# Binding a protein surface of aromatic rings, open backbone and mixed charges

How do you grip a surface where oily side chains sit beside exposed backbone and charges of both signs? A binder must cover the nonpolar groups while offering partners to the polar groups it pulls away from water. That is the problem posed by our target, a PD-(D/E)XK endonuclease-like domain-containing protein from Fusobacteriaceae.

Target sequence: MRDVRKDKNFLYTQSSIVTFMQCPLKFRYRYFDGLYGSDDETLKGSFEKGNKFHLLAERYFKEIDTDVNYIKEKELKELFEKLKEKYPIEANCRYFSEYEIRENAEKIRLMARYDLIILKPNGRVQIVDFKTNKRKISKKSIEESLQTKIYLYLLKENYKSVFENIRKIKNIEMIYYQTEYSEENFTVKYDDELHEKNKSFLSETIENIEVFNFDEYEKKEVNHCKVCEFKNFCWKNKKSVDDTLYL

The starting minibinder, 72 residues long: PSDLERRVLAVFRRQLASPRPTRVNVDDAVEALDIADRIPPARRAAFLAALRARYGGDIALRLLINILEYLN

This is the structural model for those sequences.
């Protein structure tokens, strides 16, 4: 199979980095070998309600006519109306919905898709990420999360290519909008010191993946194996072939 | 083709109908491995060579063949 790290067009994501942190073999199976299982979100219907909310939000902020009377699910309609009340579209703001930022630099090869970026007239920038989970999230877990680091880093590093004719922004903050707890949003502020810390962290994190030796890695049972979609494949017995990929 | 070979071919036909034409479902790969392991080695080698000649141009089916060749 193909080592995606040698593909110059391959960009890491929050999901691919988390996969490697869970297990290097899981990363190899998913991204080198092209295997997928029950945890793969592209075919999994368990996110249909969250996907519908994100689609409605995307259409709203792109100012595409959405017939809200055709929203059949009462709960979804109520969540969307609360979103519109919290974030009314303002003529002097610019909105970037379902927006992708890519960086392919010497030490950082990374991409992220943003639910919403808002550029305000005074140069303030807000990243708004919609969380549709029923479970309430904690401020500490969000402030330390890989997602927060990636999203803030990528926008700060690349905002000049995102915002045409903008030489300088005032600040960037990340807002986690929890649809089930819409009055309890979390805001993470971002400055130059945190930016340099995040740049170093992401560069080191990616380098650790880039130099990892999959051929010499000995398979071992870890706590994640209990829930790993590749468990049955990973631990299947092999005839006298010494191949850690298939042990 | 033997019964075991027909069962492996059923997995390959299922992959051809997959919504993910370049990736392989891991449970399907395990199923194919379990069936192919029961094929006598000489017949399995010939069977896999025939599969590669017919399906080796398909990215996902080539992956499945490569997985099964570890049995040899």
């Amino acid at each position: 199979m193909r080592d995606v790290r040698k593909d110059k067009n391959f960009l890491y994501t929050q999901s691919s980095i988390v996969t490697f942190m869970q297990c290097p073999l899981k990363f190899r199976y998913r991204y080198f070998d092209g295997l997928y299982g029950s945890d793969d979100e592209t075919l999994k219907g368990s996110f249909e309600k969250g996907n519908k909310f994100h689609l409605l939000a995307e259409r709203y902020f792109k100012e595409i006519d959405t017939d809200v009377n055709y929203i059949k699910e009462k709960e979804l309609k109520e969540l969307f109306e609360k979103l519109k009340e919290k974030y009314p579209i303002e003529a002097n703001c610019r909105y970037f919905s379902e927006y992708e930022i890519r960086e392919n630099a010497e030490k950082i090869r990374l991409m992220a898709r943003y639910d919403l970026i808002i550029l305000k007239p005074n140069g303030r920038v807000q990243i708004v990420d919609f969380k549709t989970n029923k479970r309430k999230i904690s401020k500490k877990s969000i402030e330390e999360s890989l997602q927060t680091k990636i999203y803030l880093y990528l926008l700060k590093e690349n905002y000049k290519s995102v915002f045409e004719n903008i030489r300088k922004i005032k600040n960037i903050e990340m807002i986690y909008y929890q649809t089930e707890y819409s009055e309890e949003n979390f805001t993470v502020k971002y400055d130059d010191e945190l930016h340099e810390k995040n740049k170093s962290f992401l560069s080191e994190t990616i380098e650790n993946i880039e130099v990892f030796n999959f051929d010499e890695y000995e398979k071992k049972e870890v706590n994640h194996c209990k829930v790993c979609e590749f468990k049955n494949f990973c631990w299947k017995n092999k005839k006298s072939v010494d191949d850690t990929l298939y042990l | 083709p033997s019964d075991l070979e027909r069962r492996v071919l059923a997995v390959f036909r299922r992959q051809l109908a997959s919504p993910r034409p370049t990736r392989v479902n891991v449970d399907d790969a395990v199923e194919a491995l379990d069936i192919a392991d029961r094929i006598p080695p000489a017949r399995r080698a010939a069977f896999l060579a025939a599969l590669r000649a017919r399906y080796g141009g398909d990215i996902a089916l080539r992956l499945l063949i490569n997985i099964l060749e570890y049995l040899n």

All structures and binding effects here are computed, and only experiments could confirm them.

At the start, a binder loop runs along target Gly34, Leu35 and Tyr36. The binder's helix 2 faces target Phe230, Phe233 and Lys236, and its helix 4 also reaches Phe233. We compare each candidate with the baseline, the best design so far.

## 1. N25Y

Imagine a binder that differs from the baseline only by N25Y. How would its affinity compare?

Result: Lower predicted affinity, so the baseline stays.

Asn25, in the binder's loop, rests against target Tyr36. With tyrosine there, the binder cannot be placed reliably on the target. The large ring may be hard to accommodate, but we have no contacts to test that inference.

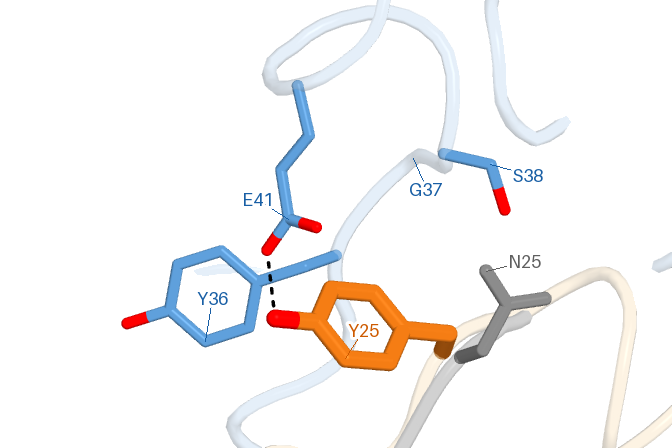
N25Y near target Tyr36, Gly37 and Ser38, with the old side chain gray, the new one orange and target residues blue. These views use one predicted model apiece and draw its polar contacts as dashes; the text goes by what most predictions agree on, which may be fewer bonds.

## 2. D37E/A50E

D37E/A50E: good idea or bad idea for binding?

Result: Good idea; predicted affinity rises, and both substitutions enter the baseline.

Binder Asp37, in helix 2, has no steady partner, whereas Glu37 forms a salt bridge with target Lys236. The extra methylene plausibly supplies the reach. Position 50, in helix 3, makes no lasting contact either way. Binder Ser18 also gains a hydrogen bond to target Tyr36, and binder Val26 and Ile67 now meet target Leu35. The bridge is an attractive explanation, though neither substitution is tested alone.

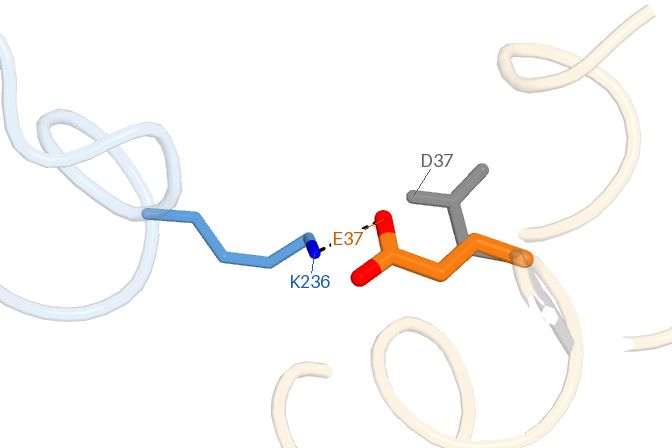
D37E beside target Lys236, with the old binder laid onto the new pose.

## 3. Y70R

Where does the Y70R candidate stand relative to the baseline?

Result: Ahead in predicted binding, so Arg70 is carried forward.

Tyr70, in binder helix 4, lies against target Asp33 and hydrogen-bonds to it. Arginine makes a salt bridge with that carboxylate instead. The attraction apparently outweighs both the nearby positive charge of target Arg28 and the loss of binder Ser18's hydrogen bond.

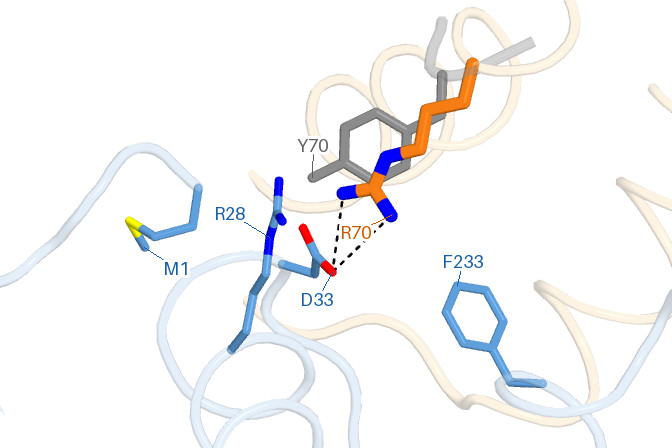
Y70R with target Arg28, Asp33 and Phe233.

## 4. R20K/L33A

In what direction, if any, would R20K/L33A move binding?

Result: Downward, by prediction. We keep the baseline.

In the binder's loop, Arg20 contacts target Tyr36 and Leu43; lysine keeps Tyr36 and trades Leu43 for a salt bridge with target Asp40. In helix 2, shortening Leu33 to alanine preserves contact with target Lys236 but gives up target Phe233, which binder Ala29 also loses. Uncovering that ring may cost more than the new bridge repays.

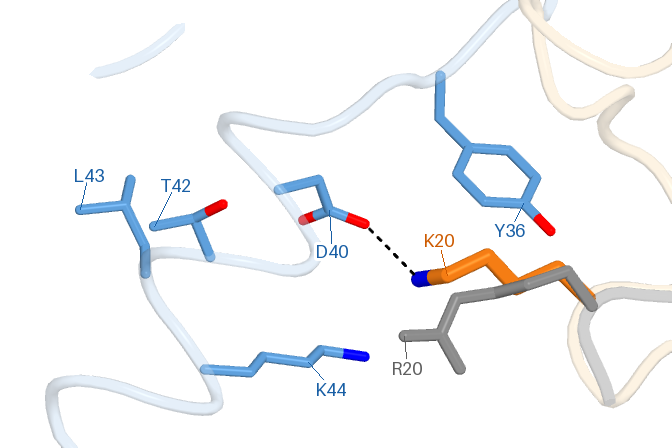
R20K with target Tyr36, Asp40 and Leu43.

## 5. D34Q/I67N

Which tag would you give D34Q/I67N: better, worse or tie?

Result: Worse, by a large predicted margin. Neither substitution is kept.

Binder Asp34, in helix 2, forms a salt bridge with target Lys236, which neutral glutamine only grazes. Binder Ile67, in helix 4, nestles against target Leu35 and Phe233, while polar asparagine retains just a glancing contact with Phe233. Binder Arg70 loses its bridge too. Charge pairing and nonpolar packing suffer together, so we cannot divide the blame.

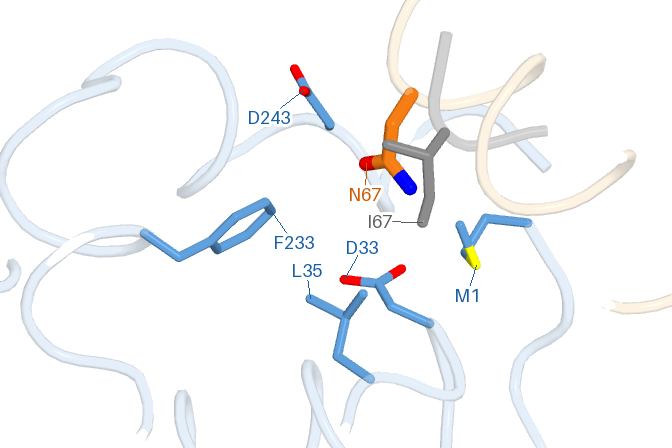
I67N with target Asp33, Leu35 and Phe233.

## 6. R23V/R70M

A short answer, please: what is the expected effect of R23V/R70M?

Result: Expected to diminish binding greatly. The baseline stands.

Although close to target Arg30, the binder's loop residue Arg23 hydrogen-bonds to the backbone of target Gly34 and Leu35 and pairs with target Asp40. Valine still touches target Gly34 and Tyr36 but cannot make those polar links. Binder Met70 likewise forfeits the bridge to target Asp33. Binder Ala29 and Ile67 also lose packing, so the damage probably extends beyond the missing charges.

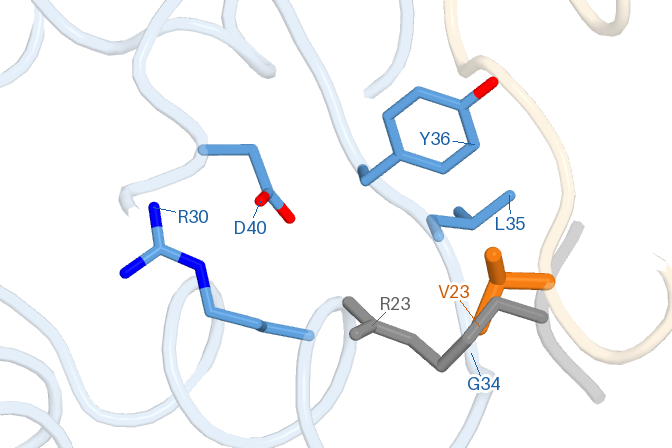
R23V with target Gly34, Leu35, Tyr36 and Asp40.

## 7. R20Q/V30W

Suppose we change only R20Q/V30W. How would affinity compare with the baseline's?

Result: Much lower predicted affinity, and the pair is dropped.

Binder Gln20 keeps target Tyr36 but lets go of Leu43. In helix 2, Trp30 touches target Phe233 as valine does, yet its neighbours suffer: binder Ala29 loses Phe233, Leu33 loses target Lys236, and Asp34 loses its salt bridge. A reasonable inference is that the bulky indole keeps the helix from seating closely.

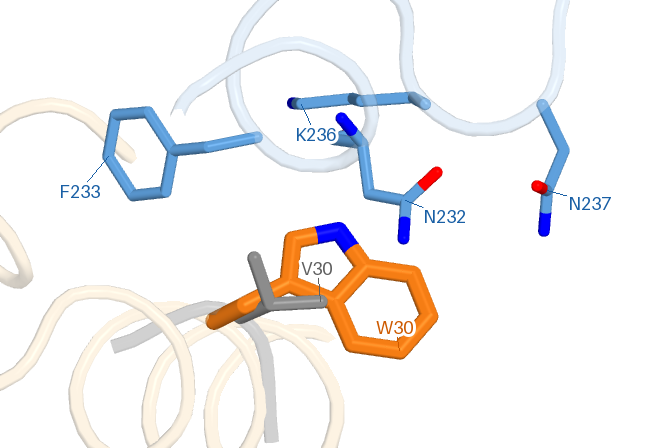
V30W with target Asn232, Phe233 and Lys236.

## 8. N25V/L33Y

What about N25V/L33Y: a good or a bad idea?

Result: Bad idea; predicted binding drops sharply, leaving the baseline in place.

In the baseline, binder Asn25 meets target Tyr36, and binder Leu33 lies against target Phe233 and Lys236. The candidate yields no trustworthy bound structure, so contacts cannot explain the drop. A branched residue in the loop or a large ring on helix 2 could each be at fault.

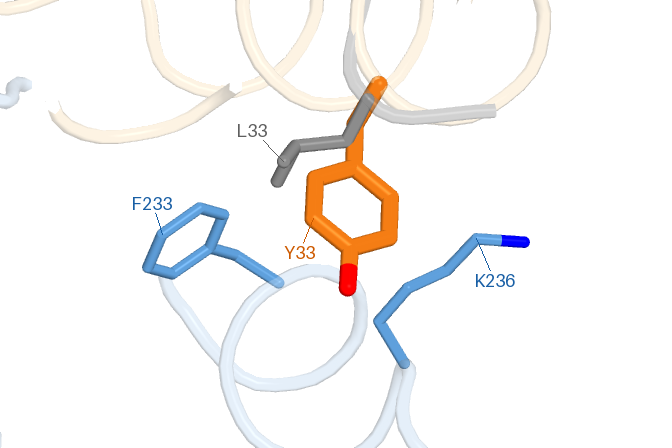
L33Y with target Phe233 and Lys236.

## 9. N25I/L63N

Where would you place N25I/L63N relative to the baseline?

Result: Behind it in predicted binding, so we set it aside.

Binder Ile25 maintains the loop's contact with target Tyr36. In helix 4, Asn63 touches target Asp33 just as leucine does. One position becomes more hydrophobic and the other more polar, but the partners stay the same and do not account for the decline.

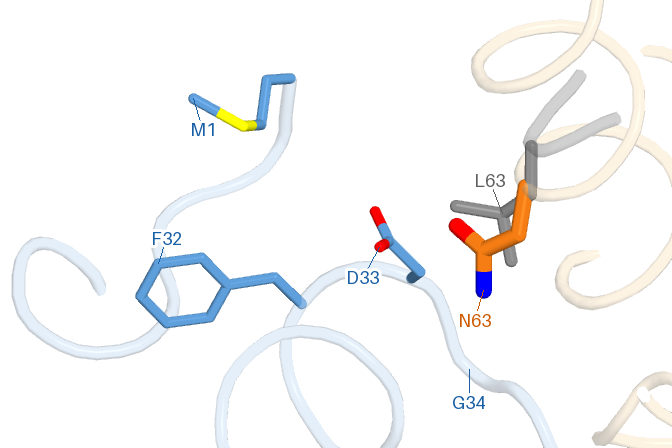
L63N with target Phe32, Asp33 and Gly34.

## 10. L33K

Which way, if at all, does L33K move binding?

Result: Downward in the prediction. Leucine stays.

Binder Leu33 covers target Phe233 and Lys236. Lysine scarcely reaches the ring and loses Lys236, whose positive charge it shares. Binder Ser18 regains its hydrogen bond and binder Ile67 picks up target Asp33, but these do not compensate. This lone substitution suggests that position 33 needs well-fitted nonpolar bulk.

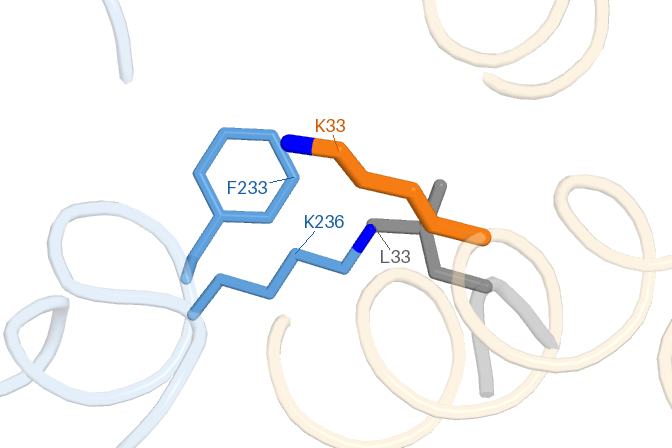
L33K with target Phe233 and Lys236.

## 11. R20Q/N66D

Better, worse or tie: how would you label R20Q/N66D?

Result: Better, as computed. This candidate becomes the baseline.

Binder Gln20 again retains target Tyr36 and gives up Leu43. Position 66, in helix 4, has no stable target contact as asparagine or aspartate. The contacts leave this gain unexplained, although both substitutions make the binder more negative. Since R20Q is acceptable here, V30W becomes the likelier cause of candidate 7's decline.

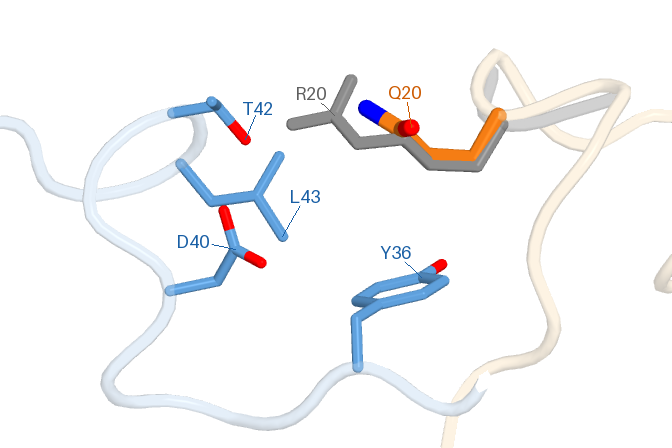
R20Q with target Tyr36, Asp40 and Leu43.

## 12. R23L/A29I

Briefly, what effect should we expect from R23L/A29I?

Result: Expected to weaken binding substantially. Neither is adopted.

Binder Leu23 lies against target Gly34 and Tyr36, without arginine's hydrogen bond to Leu35 or bridge to Asp40. In helix 2, Ile29 adds target Leu35 to alanine's contact with Phe233, but binder Leu33 loses Phe233, Ile67 loses Leu35, and Gln20 loses Tyr36. Binder Asn25 and Asp27 gain hydrogen bonds to target Ser38, and binder Val30 reaches target Lys236. These new contacts appear to be poor replacements.

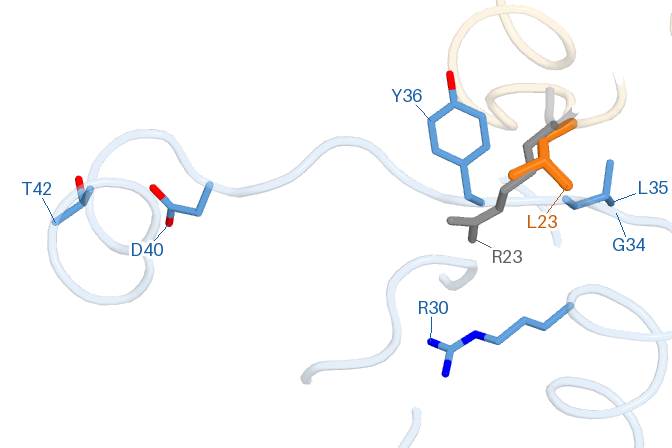
R23L with target Gly34, Leu35, Tyr36 and Asp40.

## 13. A29T/E37Y

Picture the baseline with A29T/E37Y. How does its affinity compare?

Result: Far lower modelled affinity, so the baseline is unchanged.

Binder Thr29 touches target Leu35 as well as Phe233, while binder Tyr37 abandons the bridge to target Lys236. The whole binder shifts, its Val24 leaving Leu35 and its Leu33 leaving Lys236. Crowding at position 29 may be responsible, with or without help from the lost charge.

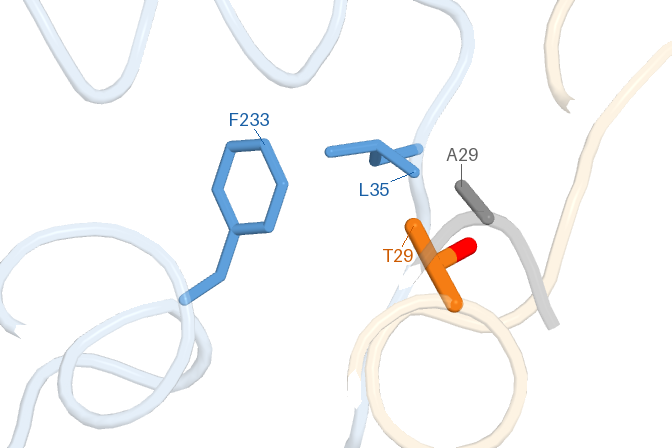
A29T with target Leu35 and Phe233.

## 14. A29L/L33F

Is A29L/L33F a good idea or a bad one for binding?

Result: A bad one; computed binding falls steeply, and we discard both.

Binder Leu29 still meets target Phe233, but binder Phe33 loses that ring and holds only target Lys236. Binder Arg23 gains target Gly34, while in helix 4 Ile67 parts from target Leu35 and Arg70 loses its bridge. Extra hydrophobic volume seems to disturb the fit across both helices.

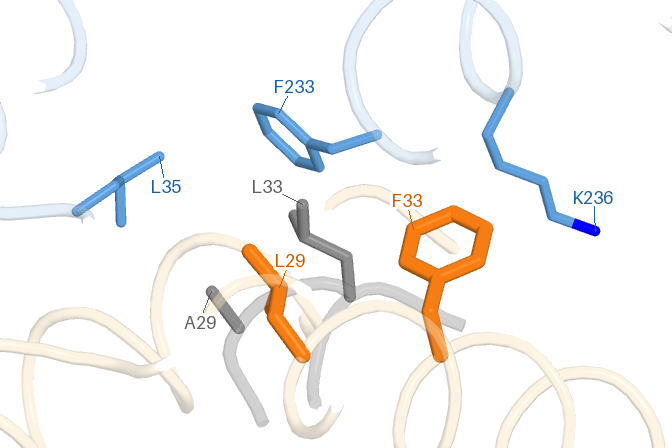
A29L/L33F with target Leu35, Phe233 and Lys236.

## 15. E37D/L63R

Can you tell me where E37D/L63R stands against the baseline?

Result: About level in predicted binding. The existing baseline is retained.

Shortening binder Glu37 to aspartate reduces its bridge with target Lys236 to a faint contact. Binder Arg63 keeps leucine's contact with target Asp33 and adds target Gly34. A loss and a gain may cancel, or both substitutions may matter little.

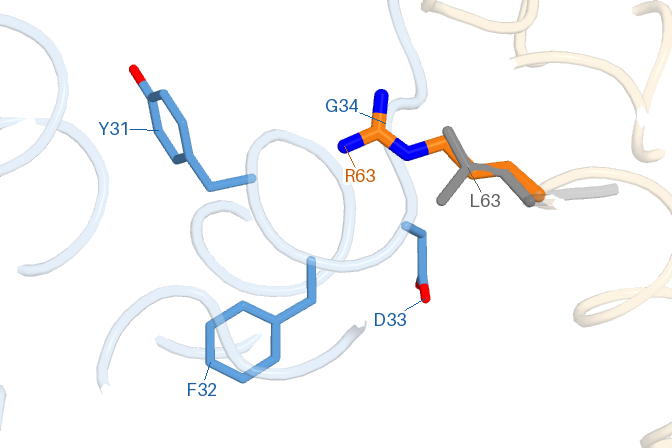
L63R with target Phe32, Asp33 and Gly34.

## 16. N25H/L61P

In which direction, if either, would N25H/L61P take binding?

Result: Upward, by prediction. Both join the baseline.

Binder His25 rests on target Tyr36, as asparagine does. Position 61, in helix 4, has no persistent target contact before or after, and binder Val26 loses target Leu35. No new contact explains the gain. Histidine's compact polar ring might suit Tyr36, or proline might favorably restrict the backbone, but we cannot separate their effects.

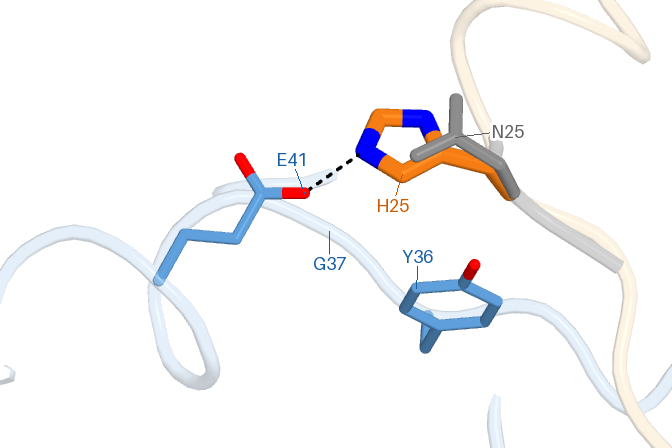
N25H with target Tyr36, Gly37 and Glu41.

## 17. D34Q/R70V

Which label fits D34Q/R70V: better, worse or tie?

Result: Worse in predicted binding, so the baseline holds.

Binder Asp34 pairs with target Lys236, and binder Arg70 with target Asp33. Their neutral replacements find no steady partners. Losing these salt bridges is the simplest explanation, consistent with candidates 5 and 6, though the share of each remains unknown.

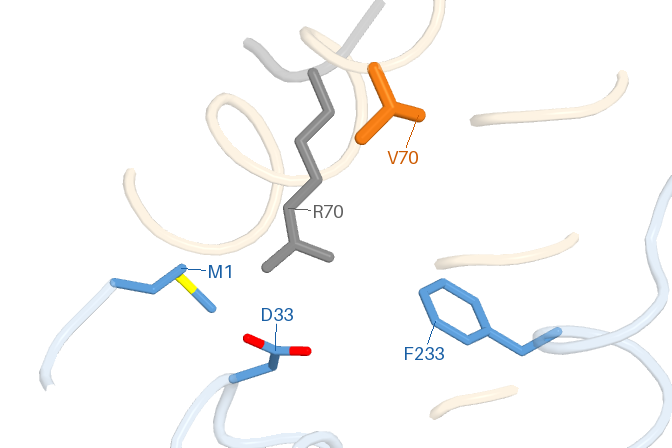
R70V with target Met1, Asp33 and Phe233.

## 18. V24F

What is V24F expected to do?

Result: Expected to diminish binding. Valine stays.

The backbone of binder Val24 hydrogen-bonds to that of target Gly34 and Tyr36, and phenylalanine preserves this pairing. However, it loses valine's contact with target Leu35, and binder Val30 loses target Asn232. The larger side chain presumably fits less well against this loop.

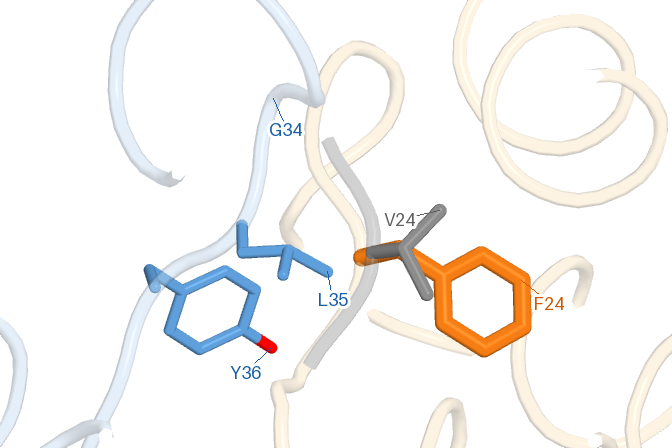
V24F with target Gly34, Leu35 and Tyr36.

## What does this target want from a binder?

The best design overall is candidate 16: PSDLERRVLAVFRRQLASPQPTRVHVDDAVEALDIAERIPPARRAAFLAELRARYGGDIAPRLLIDILERLN

It carries R20Q/N25H/D37E/A50E/L61P/N66D/Y70R and is predicted to bind far better than the start, with a confidently modelled interface. Of these substitutions, only Y70R is tested on its own.

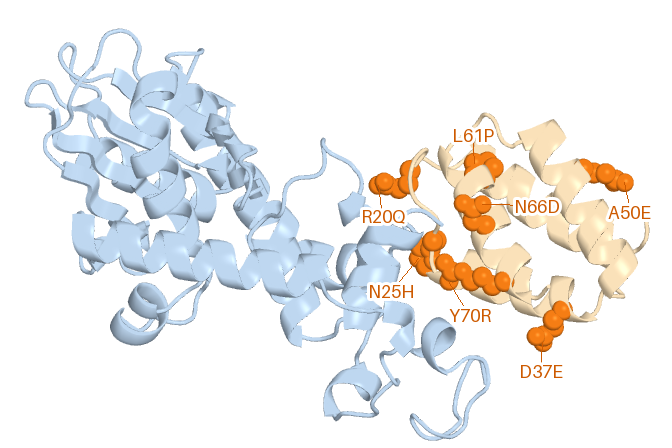
The final complex, with the target pale blue, the binder pale orange and side chains that differ from the start as orange spheres.

In the binder's loop and the start of helix 2, the predictions favor backbone pairing with target Gly34 and Tyr36 through Val24 and Val26. Binder Arg23 adds polar links to target Leu35 and Asp40, while binder Gln20 and His25 lie against Tyr36.

Around target Phe233, they favor nonpolar side chains of modest size: binder Val26, Ala29, Val30, Leu33 and Ile67. Beside this patch they favor complementary charges, with binder Asp34 and Glu37 facing target Lys236 and binder Arg70 facing target Asp33.

What should we avoid? With the caution that most substitutions come in pairs, the predictions disfavor extra bulk at binder positions 24, 29 and 30, tyrosine or branched aliphatic residues at 25, and a small, charged or aromatic replacement for Leu33. They also disfavor making Ile67 polar or removing the charge of Arg23, Asp34 or Arg70.